# A nanobody against the ATP-binding protein LolD 2

The target was bacterial lipoprotein-releasing system ATP-binding protein LolD 2: MTLPLVEARSLSKSFGEGELASQVLKRLSFDINAGERVALVGPSGSGKSTLLAVLGTLLGATSGDLRILGQPMIGLPEAELARFRNRNLGFVFQFHHLLPDFTALENVLFPAAAGKGRETRLMRERARALLVRVGLEDRVDYGARKLSGGQKQRVALARALINRPALVLADEPTGNLDSGPAEQVMNLLGEINAEDGTTFLISTHDAAVAARCTRRMELLDGRLVGQDPAD

The starting binder was a nanobody: QVQLVESGGGSVQAGGSLRLSCAASGVTFSRFIFGWFRQAPGKQREFVAAIFPYSLITYYADSVKGRFTITRDNAKNTMYLQMDSLKPEDTAVYYCNAILELPGGEDESYWGQGTQVTVSS

Modelled complex:
């Protein structure tokens, strides 16, 4: 039996202190297996972004257990979490979060360690290949300000992949895009999943986006109210 | 209308530490991508670190990875750069940068006036 890529058990998250604390995630238990495309669905305010941030090790859980790639995440020092995140996790957000004074190539390279000489050339070659893969071969040296919103999001996808992550967490990845560019981004996610086996957890409130995933997890008021079985 | 004021620069010996601050005035502090850049004499401005809104993901230039830490405190409208194990090569003017992402994919970018960091051997 292979272990799940993500194992969450009674995972909870609260914000604030004392009587005014607000519990946003309420004892969530689920698995995600390698190679899946999982849709995290639910209305605004249901806790989707908070769950992705906790799974991404960007927020600490208040209680419960979380394992990713078999490693327990809760209680690790921040330096260890940062290394784990950098090596194993990719992120795509609703806003592209590109640094606008940098080229597409430079933005893709930020998560990667860049040494001098040979290591730098190899990472640049990989970053270029990723930009070609997302359809931006003629834009590699463009400043990010010159890119359309859809092109910026494809750069963000390439950036998420530079370190060959096992899991990509996408928070409303097409929510700031018109339908044409949104479809292009979702097509690319599907291709990367199919070709590389990269696992995606995609938060969305859009039924068309959820339909592109292999299974769904539904979040309502901080609770899982439905989920398809893990593959 | 957005103003950024850096502080915390100064002179230290190699191996020492400094903490830079960037205080922002404006109502949208929590929405900004914040960054630090530096410019050494005779060189181009180079990226040091960035921290994103909401997710708080951080990126670092390789030359500072493991030695520098960027953080933000939205309650105090302040972003910080903790600089440890300083080297003479870290000598530069350090600039705070703030980026606001707008609907439709456009960005607004703001810069501070800079604070000098000098590391003697």
């Amino acid at each position: 039996m292979t272990l799940p890529l993500v194992e969450a058990r009674s995972l909870s998250k609260s914000f604030g202190e004392g009587e005014l604390a607000s519990q946003v995630l309420k004892r969530l238990s689920f698995d995600i297996n390698a190679g899946e495309r999982v849709a995290l669905v639910g209305p605004s305010g249901s806790g989707k972004s908070t769950l992705l941030a906790v799974l991404g090790t960007l927020l600490g859980a208040t209680s419960g257990d979380l394992r990713i790639l078999g490693q327990p995440m809760i209680g690790l020092p921040e330096a260890e979490l940062a290394r784990f995140r950098n090596r194993n996790l990719g992120f795509v957000f609703q806003f592209h979060h590109l640094l606008p004074d940098f080229t597409a190539l430079e933005n893709v390279l930020f998560p990667a360690a860049a040494g001098k000489g040979r290591e730098t050339r190899l990472m640049r070659e990989r970053a270029r290949a990723l930009l070609v893969r997302v359809g931006l071969e003629d834009r590699v040296d463009y400043g990010a300000r010159k890119l359309s919103g859809g092109q910026k999001q494809r750069v963000a996808l390439a950036r998420a992949l530079i370190n060959r992550p096992a899991l990509v967490l996408a928070d409303e990845p097409t929510g700031n895009l018109d339908s044409g560019p949104a479809e292009q981004v979702m097509n690319l996610l599907g291709e990367i999943n199919a070709e590389d086996g990269t696992t995606f957890l995609i938060s969305t409130h859009d039924a068309a986006v959820a339909a592109r995933c292999t299974r769904r997890m539904e979040l309502l008021d901080g609770r899982l109210v439905g989920q398809d079985p893990a593959d | 209308q957005v103003q950024l004021v850096e502080s915390g620069g100064g002179s230290v010996q190699a191996g020492g530490s400094l903490r830079l601050s960037c205080a922002a005035s404006g109502v949208t502090f929590s929405r900004f991508i914040f960054g630090w850049f530096r410019q050494a004499p005779g060189k181009q401005r180079e990226f040091v670190a960035a921290i994103f809104p909401y997710s708080l993901i951080t990126y670092y230039a390789d030359s500072v990875k493991g030695r520098f830490t960027i953080t933000r405190d939205n309650a105090k409208n302040t972003m910080y750069l903790q600089m440890d194990s300083l080297k003479p090569e870290d000598t530069a003017v350090y600039y705070c940068n703030a980026i606001l992402e707008l609907p439709g994919g456009e960005d607004e970018s703001y810069w501070g006036q800079g604070t000098q960091v000098t590391v003697s051997s």

Residues are numbered sequentially along each chain, without an antibody numbering scheme. All structures and changes in binding described here were computed, not observed in experiments.

The site centered on a target loop containing F93, F95, H96, H97, L99, P100 and F102. The binder's CDR2 lay against this loop and reached target L58, F91, F110 and P111. CDR3 formed hydrogen bonds to the histidines and a salt bridge to target K152, while CDR1 and the framework added nonpolar contacts. Each mutant was compared with the parent sequence, meaning the best design up to that point.

## CDR2 and the nonpolar surface

The replacement S55G was predicted to stabilize the complex greatly. Binder S55 had rested against target F93, whereas glycine made no steady contact. The pose shifted: binder R31 reached target F95, and binder I33 and F52 reached target L99, while contacts from binder F37, F47 and I57 to target F102, F110 and F91, respectively, were lost. The gain may have come from this rearrangement. The mutant became the parent sequence.

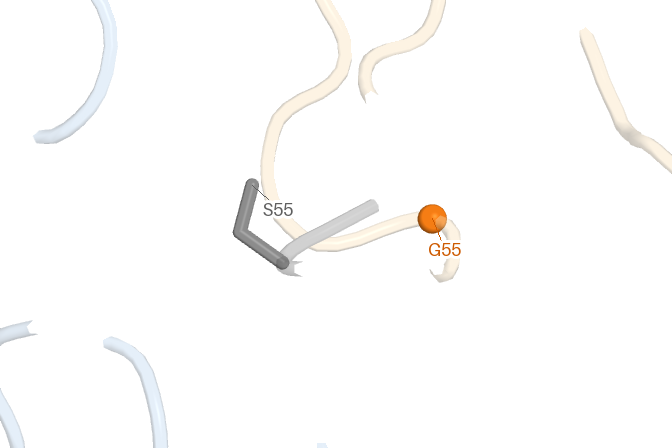
S55G, with the old binder laid onto the new pose and no target residue near enough to draw; close-ups show old side chains in gray, new ones in orange and target residues in blue. Only one of the repeated predictions is pictured each time, with dashes for its possible hydrogen bonds; the description keeps to bonds found in a majority of the models.

A mutant combining A50P, L56F and T58A ranked far worse. Binder A50 had packed against target L99, L56 against target F91 and F93, and T58 had grazed target A114. No reliable pose emerged. Proline may have distorted the backbone, or phenylalanine crowded its neighbors, but the effects could not be separated.

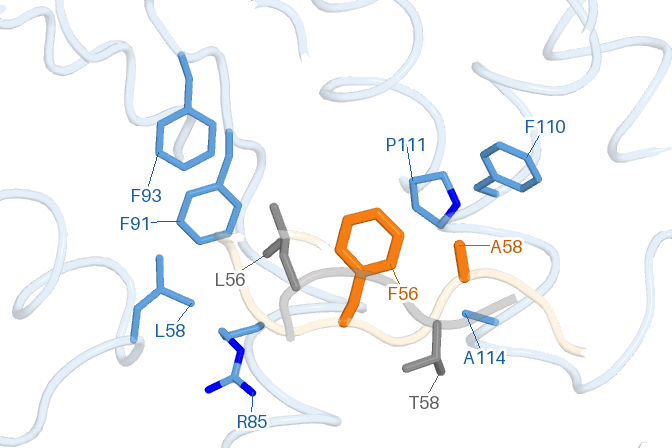
L56F and T58A, with target L58, R85, F91, F93, F110, P111 and A114.

## CDR1 and the histidine loop

F32A was expected to help. Neither side chain at binder position 32 touched the target steadily, but binder L56 gained contact with target L58, and binder Y59 with target F102. Removing the ring presumably acted indirectly, by letting the binder settle differently. F32A was carried forward.

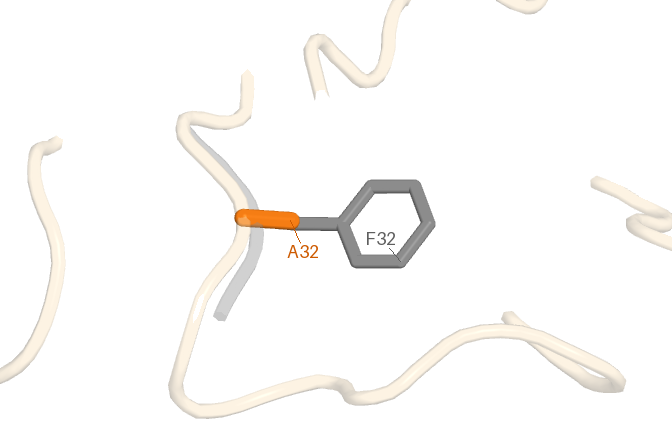
F32A, with no target residue near enough to draw.

Together, I33E, Y54V and E101D were predicted to destabilize the complex severely. Binder I33 had contacted target H97, L98 and L99, and Y54 had contacted target L58 and F93. Binder E101 had lain against target F95 and hydrogen-bonded to H96. The mutant could not be placed with confidence. A charge beside the leucines or the shorter reach of aspartate could have been costly, although neither was tested alone.

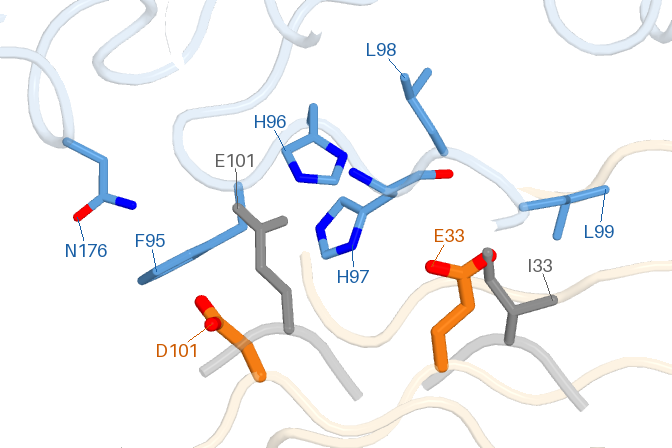
E101D and I33E, with target F95, H96, H97, L98, L99 and N176.

R31Y ranked about the same as the parent sequence. Binder R31 had packed against target F95, while the tyrosine instead made a backbone hydrogen bond to target H97. One interaction apparently offset the other, and arginine was retained.

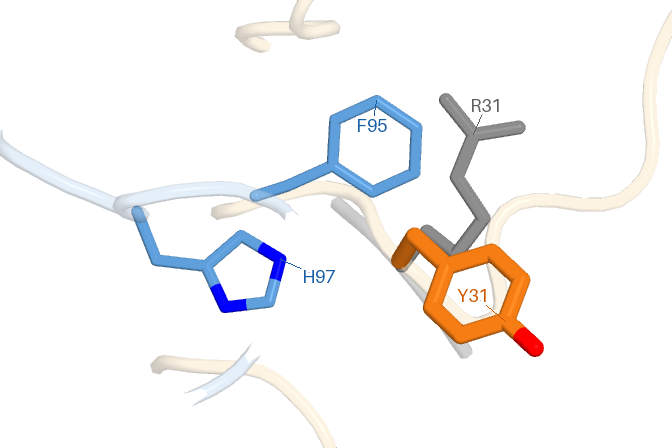
R31Y, with target F95 and H97.

## The CDR2 turn

The combination of F52L, G55T and L56P ranked better. At binder position 52, leucine kept the contact with target H97 but gave up L99 and F110. Threonine 55 packed against target L58 and F93, where glycine had made no steady contact, and proline 56 kept target L58 while releasing F91 and F93.

The pose shifted again, bringing binder F47 onto target L99 and F110, and binder I57 onto target L58. Binder R31 and Y54 lost their contacts. The packing had thus been redistributed, and no single replacement could be credited. All three entered the parent sequence.

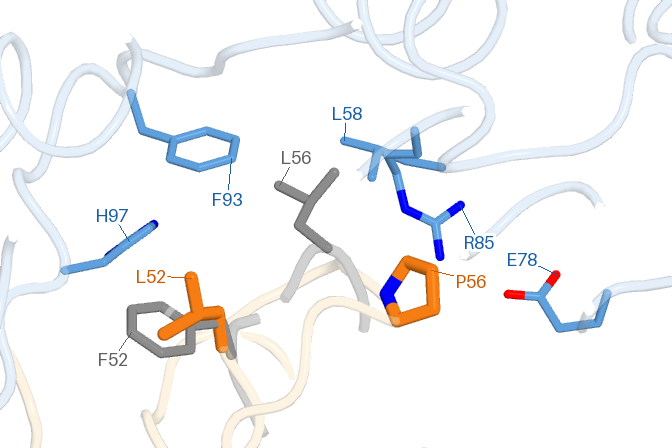
L56P and F52L, with the old binder laid onto the new pose, beside target L58, E78, R85, F93 and H97.

Y54N was predicted to stabilize the complex. Binder Y54 no longer had a steady partner on the target, and asparagine found none either, so the contacts did not explain the gain. A small polar residue may simply have suited the turn. N54 was kept.

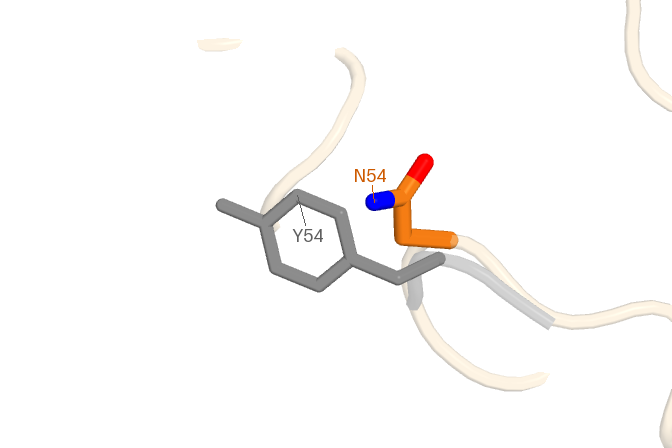
Y54N, with no target residue near enough to draw.

## CDR3 and the flanks of the site

E106R was expected neither to help nor to hurt. Binder E106 had only brushed target K152, and arginine made no steady contact, although binder K65 reached target A114. Tolerance of a charge reversal suggested that position 106 contributed little. The parent sequence stood.

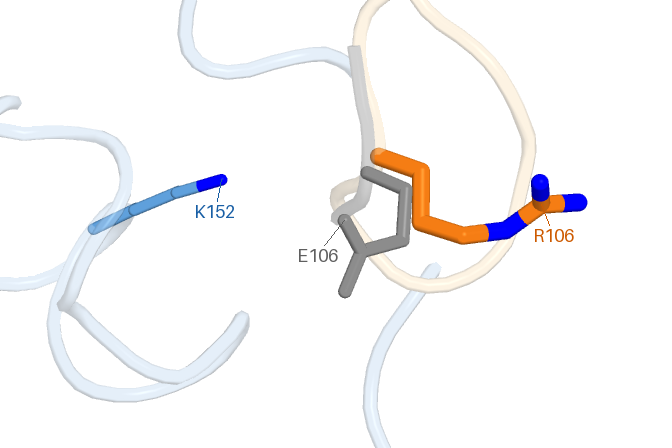
E106R, with target K152.

With Y59M, the design ranked far worse. The ring of binder Y59 had packed against target F110 and P111, and methionine yielded no dependable pose. Flat aromatic rings pair well with phenylalanine and proline, and a flexible chain probably could not supply the same surface.

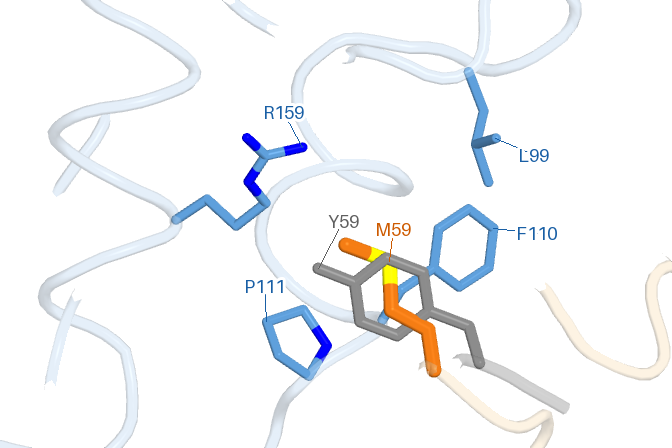
Y59M, with target L99, F110, P111 and R159.

G104K left the ranking essentially unchanged. Binder G104 had lain at the fringe of target G149 and N176, and lysine made no lasting contact, perhaps because it pointed into solvent. It was not adopted.

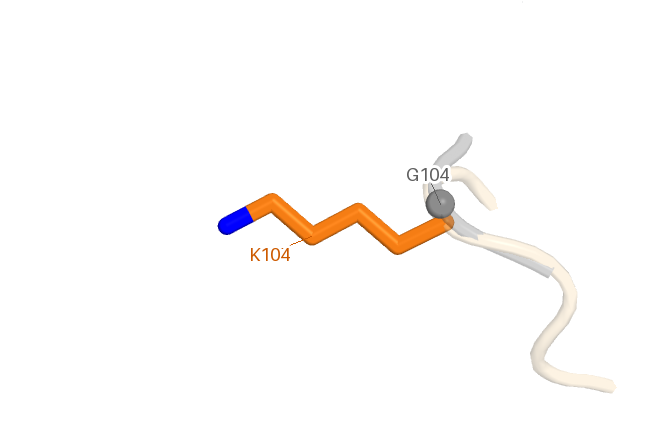
G104K, with no target residue near enough to draw.

## Contacts around target L58 and H97

A mutant carrying I33L, P56G and E106D was expected to hurt considerably. Binder L33 preserved the contacts with target H97 and L99, and D106 still grazed target K152, but G56 lost target L58. Binder E101 also lost packing and a hydrogen bond to target H97, while gaining packing against H96, and binder F37 reached target F102. The loss of proline was a plausible cause, though not isolated here.

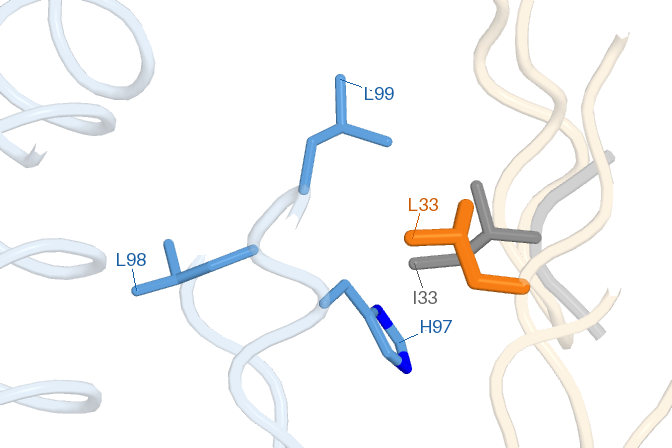
I33L, with target H97, L98 and L99.

P56N alone was predicted to destabilize the complex strongly. Like glycine, asparagine at binder position 56 failed to maintain contact with target L58. Leucine and proline had both made that contact, suggesting a need for nonpolar surface there. Proline stayed.

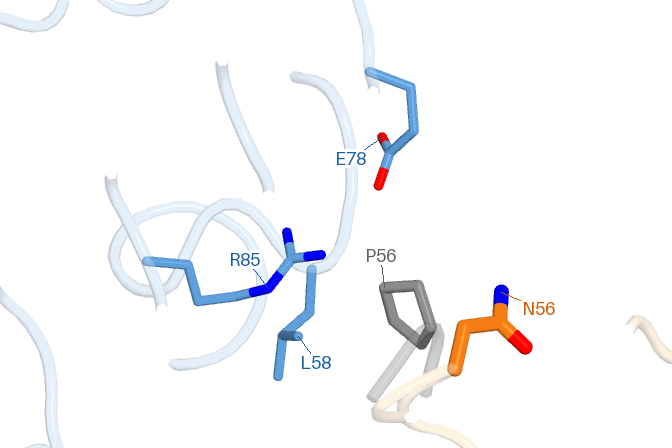
P56N, with target L58, E78 and R85.

Introducing P53V, E101L and P103H produced a mutant that ranked far worse. Binder P53 had rested on target H97, P103 had skimmed target F95 and N176, and E101 had hydrogen-bonded to target H96 and H97. No convincing pose remained. Leucine cannot form those side-chain bonds, but removing two prolines might also have loosened the loops.

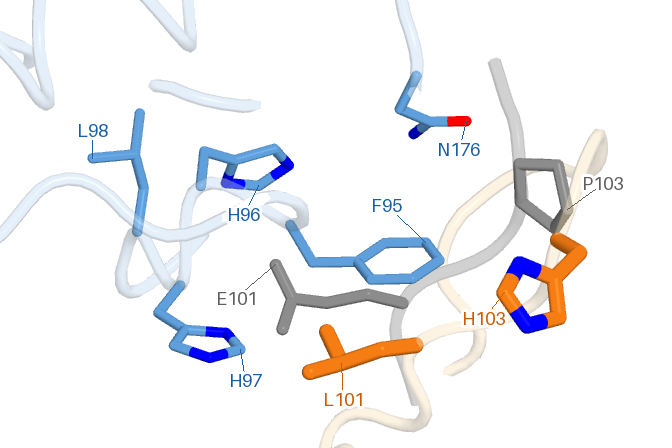
E101L and P103H, with the mutant laid onto the earlier pose, beside target F95, H96, H97, L98 and N176.

## CDR2 and the target's phenylalanines

L52E, Y59R and S109G were together expected to hurt badly. Binder L52 had contacted target H97, Y59 had covered target F110 and P111, and S109 had scarcely reached target R145. The mutant had no trustworthy pose. Placing charges at two packing positions was a likely, though unisolated, cause.

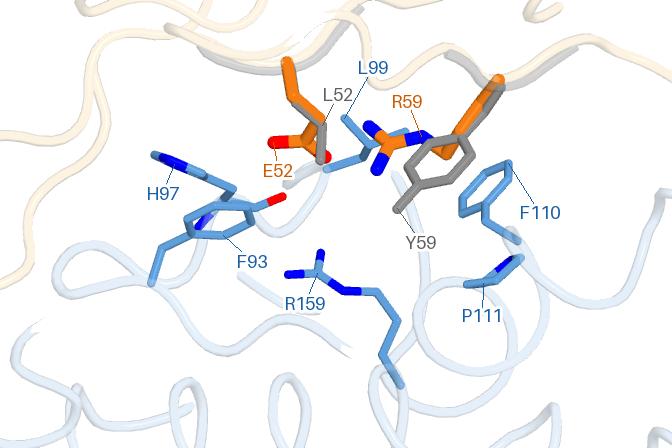
Y59R and L52E, with the mutant laid onto the earlier pose, beside target F93, H97, L99, F110, P111 and R159.

T55P ranked far worse than the parent sequence. Like threonine, proline packed against target L58 and F93, and binder F37 gained target F102, but neighboring binder P56 lost target L58. Consecutive prolines may have forced the turn into an unsuitable shape.

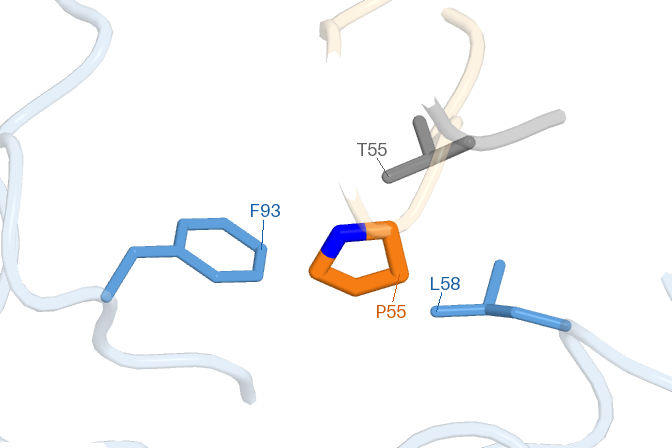
T55P, with target L58 and F93.

For Y59N, a large destabilization of the complex was predicted. The small amide replaced the binder ring that had covered target F110 and P111, and no reliable pose was found. As with methionine, loss of the aromatic surface was the simplest explanation.

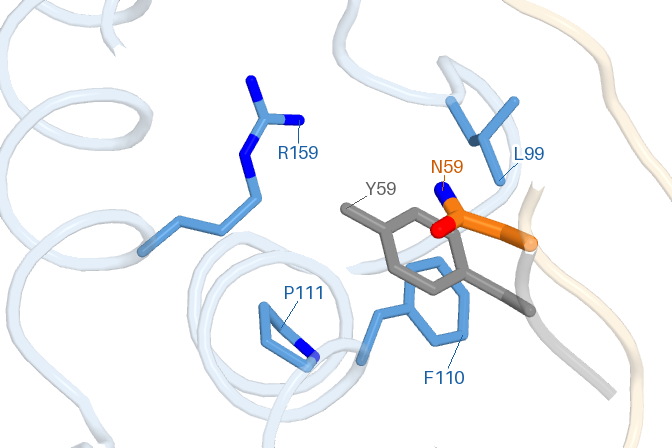
Y59N, with target L99, F110, P111 and R159.

## What the target favors

The best design carried F32A, F52L, Y54N, S55T and L56P. It ranked far better than the starting nanobody and had a confidently predicted interface.

Its sequence was: QVQLVESGGGSVQAGGSLRLSCAASGVTFSRAIFGWFRQAPGKQREFVAAILPNTPITYYADSVKGRFTITRDNAKNTMYLQMDSLKPEDTAVYYCNAILELPGGEDESYWGQGTQVTVSS

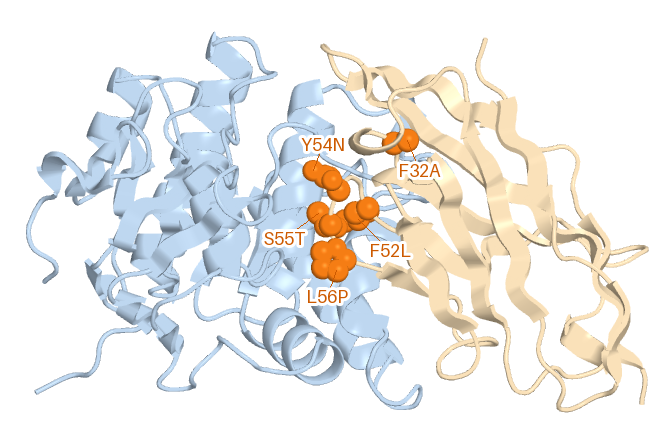
The final complex, with the target in pale blue, the binder in pale orange and side chains that differ from the start as orange spheres.

The predictions favored an aromatic residue at binder position 59, against target F110 and P111, and a CDR2 turn in which T55, P56 and I57 together covered target L58, F91 and F93. Nonpolar binder residues I33, F47, A50, L52 and P53 packed around target H97 and L99, and binder I99 met target P100. Polar contacts came from binder E101, hydrogen-bonded to target H96 and H97, and from binder D107 and the G105 backbone, both engaging target K152.

Away from direct contact, smaller residues were favored at binder positions 32 and 54, while the replacements at 31, 104 and 106 were neutral when made alone. The predictions argued most clearly against removing the ring at 59, placing asparagine at 56, or adding proline at 55 beside P56. Changing E101 and putting charges at 33 or 52 also appeared best avoided, although that evidence came only from combined mutants.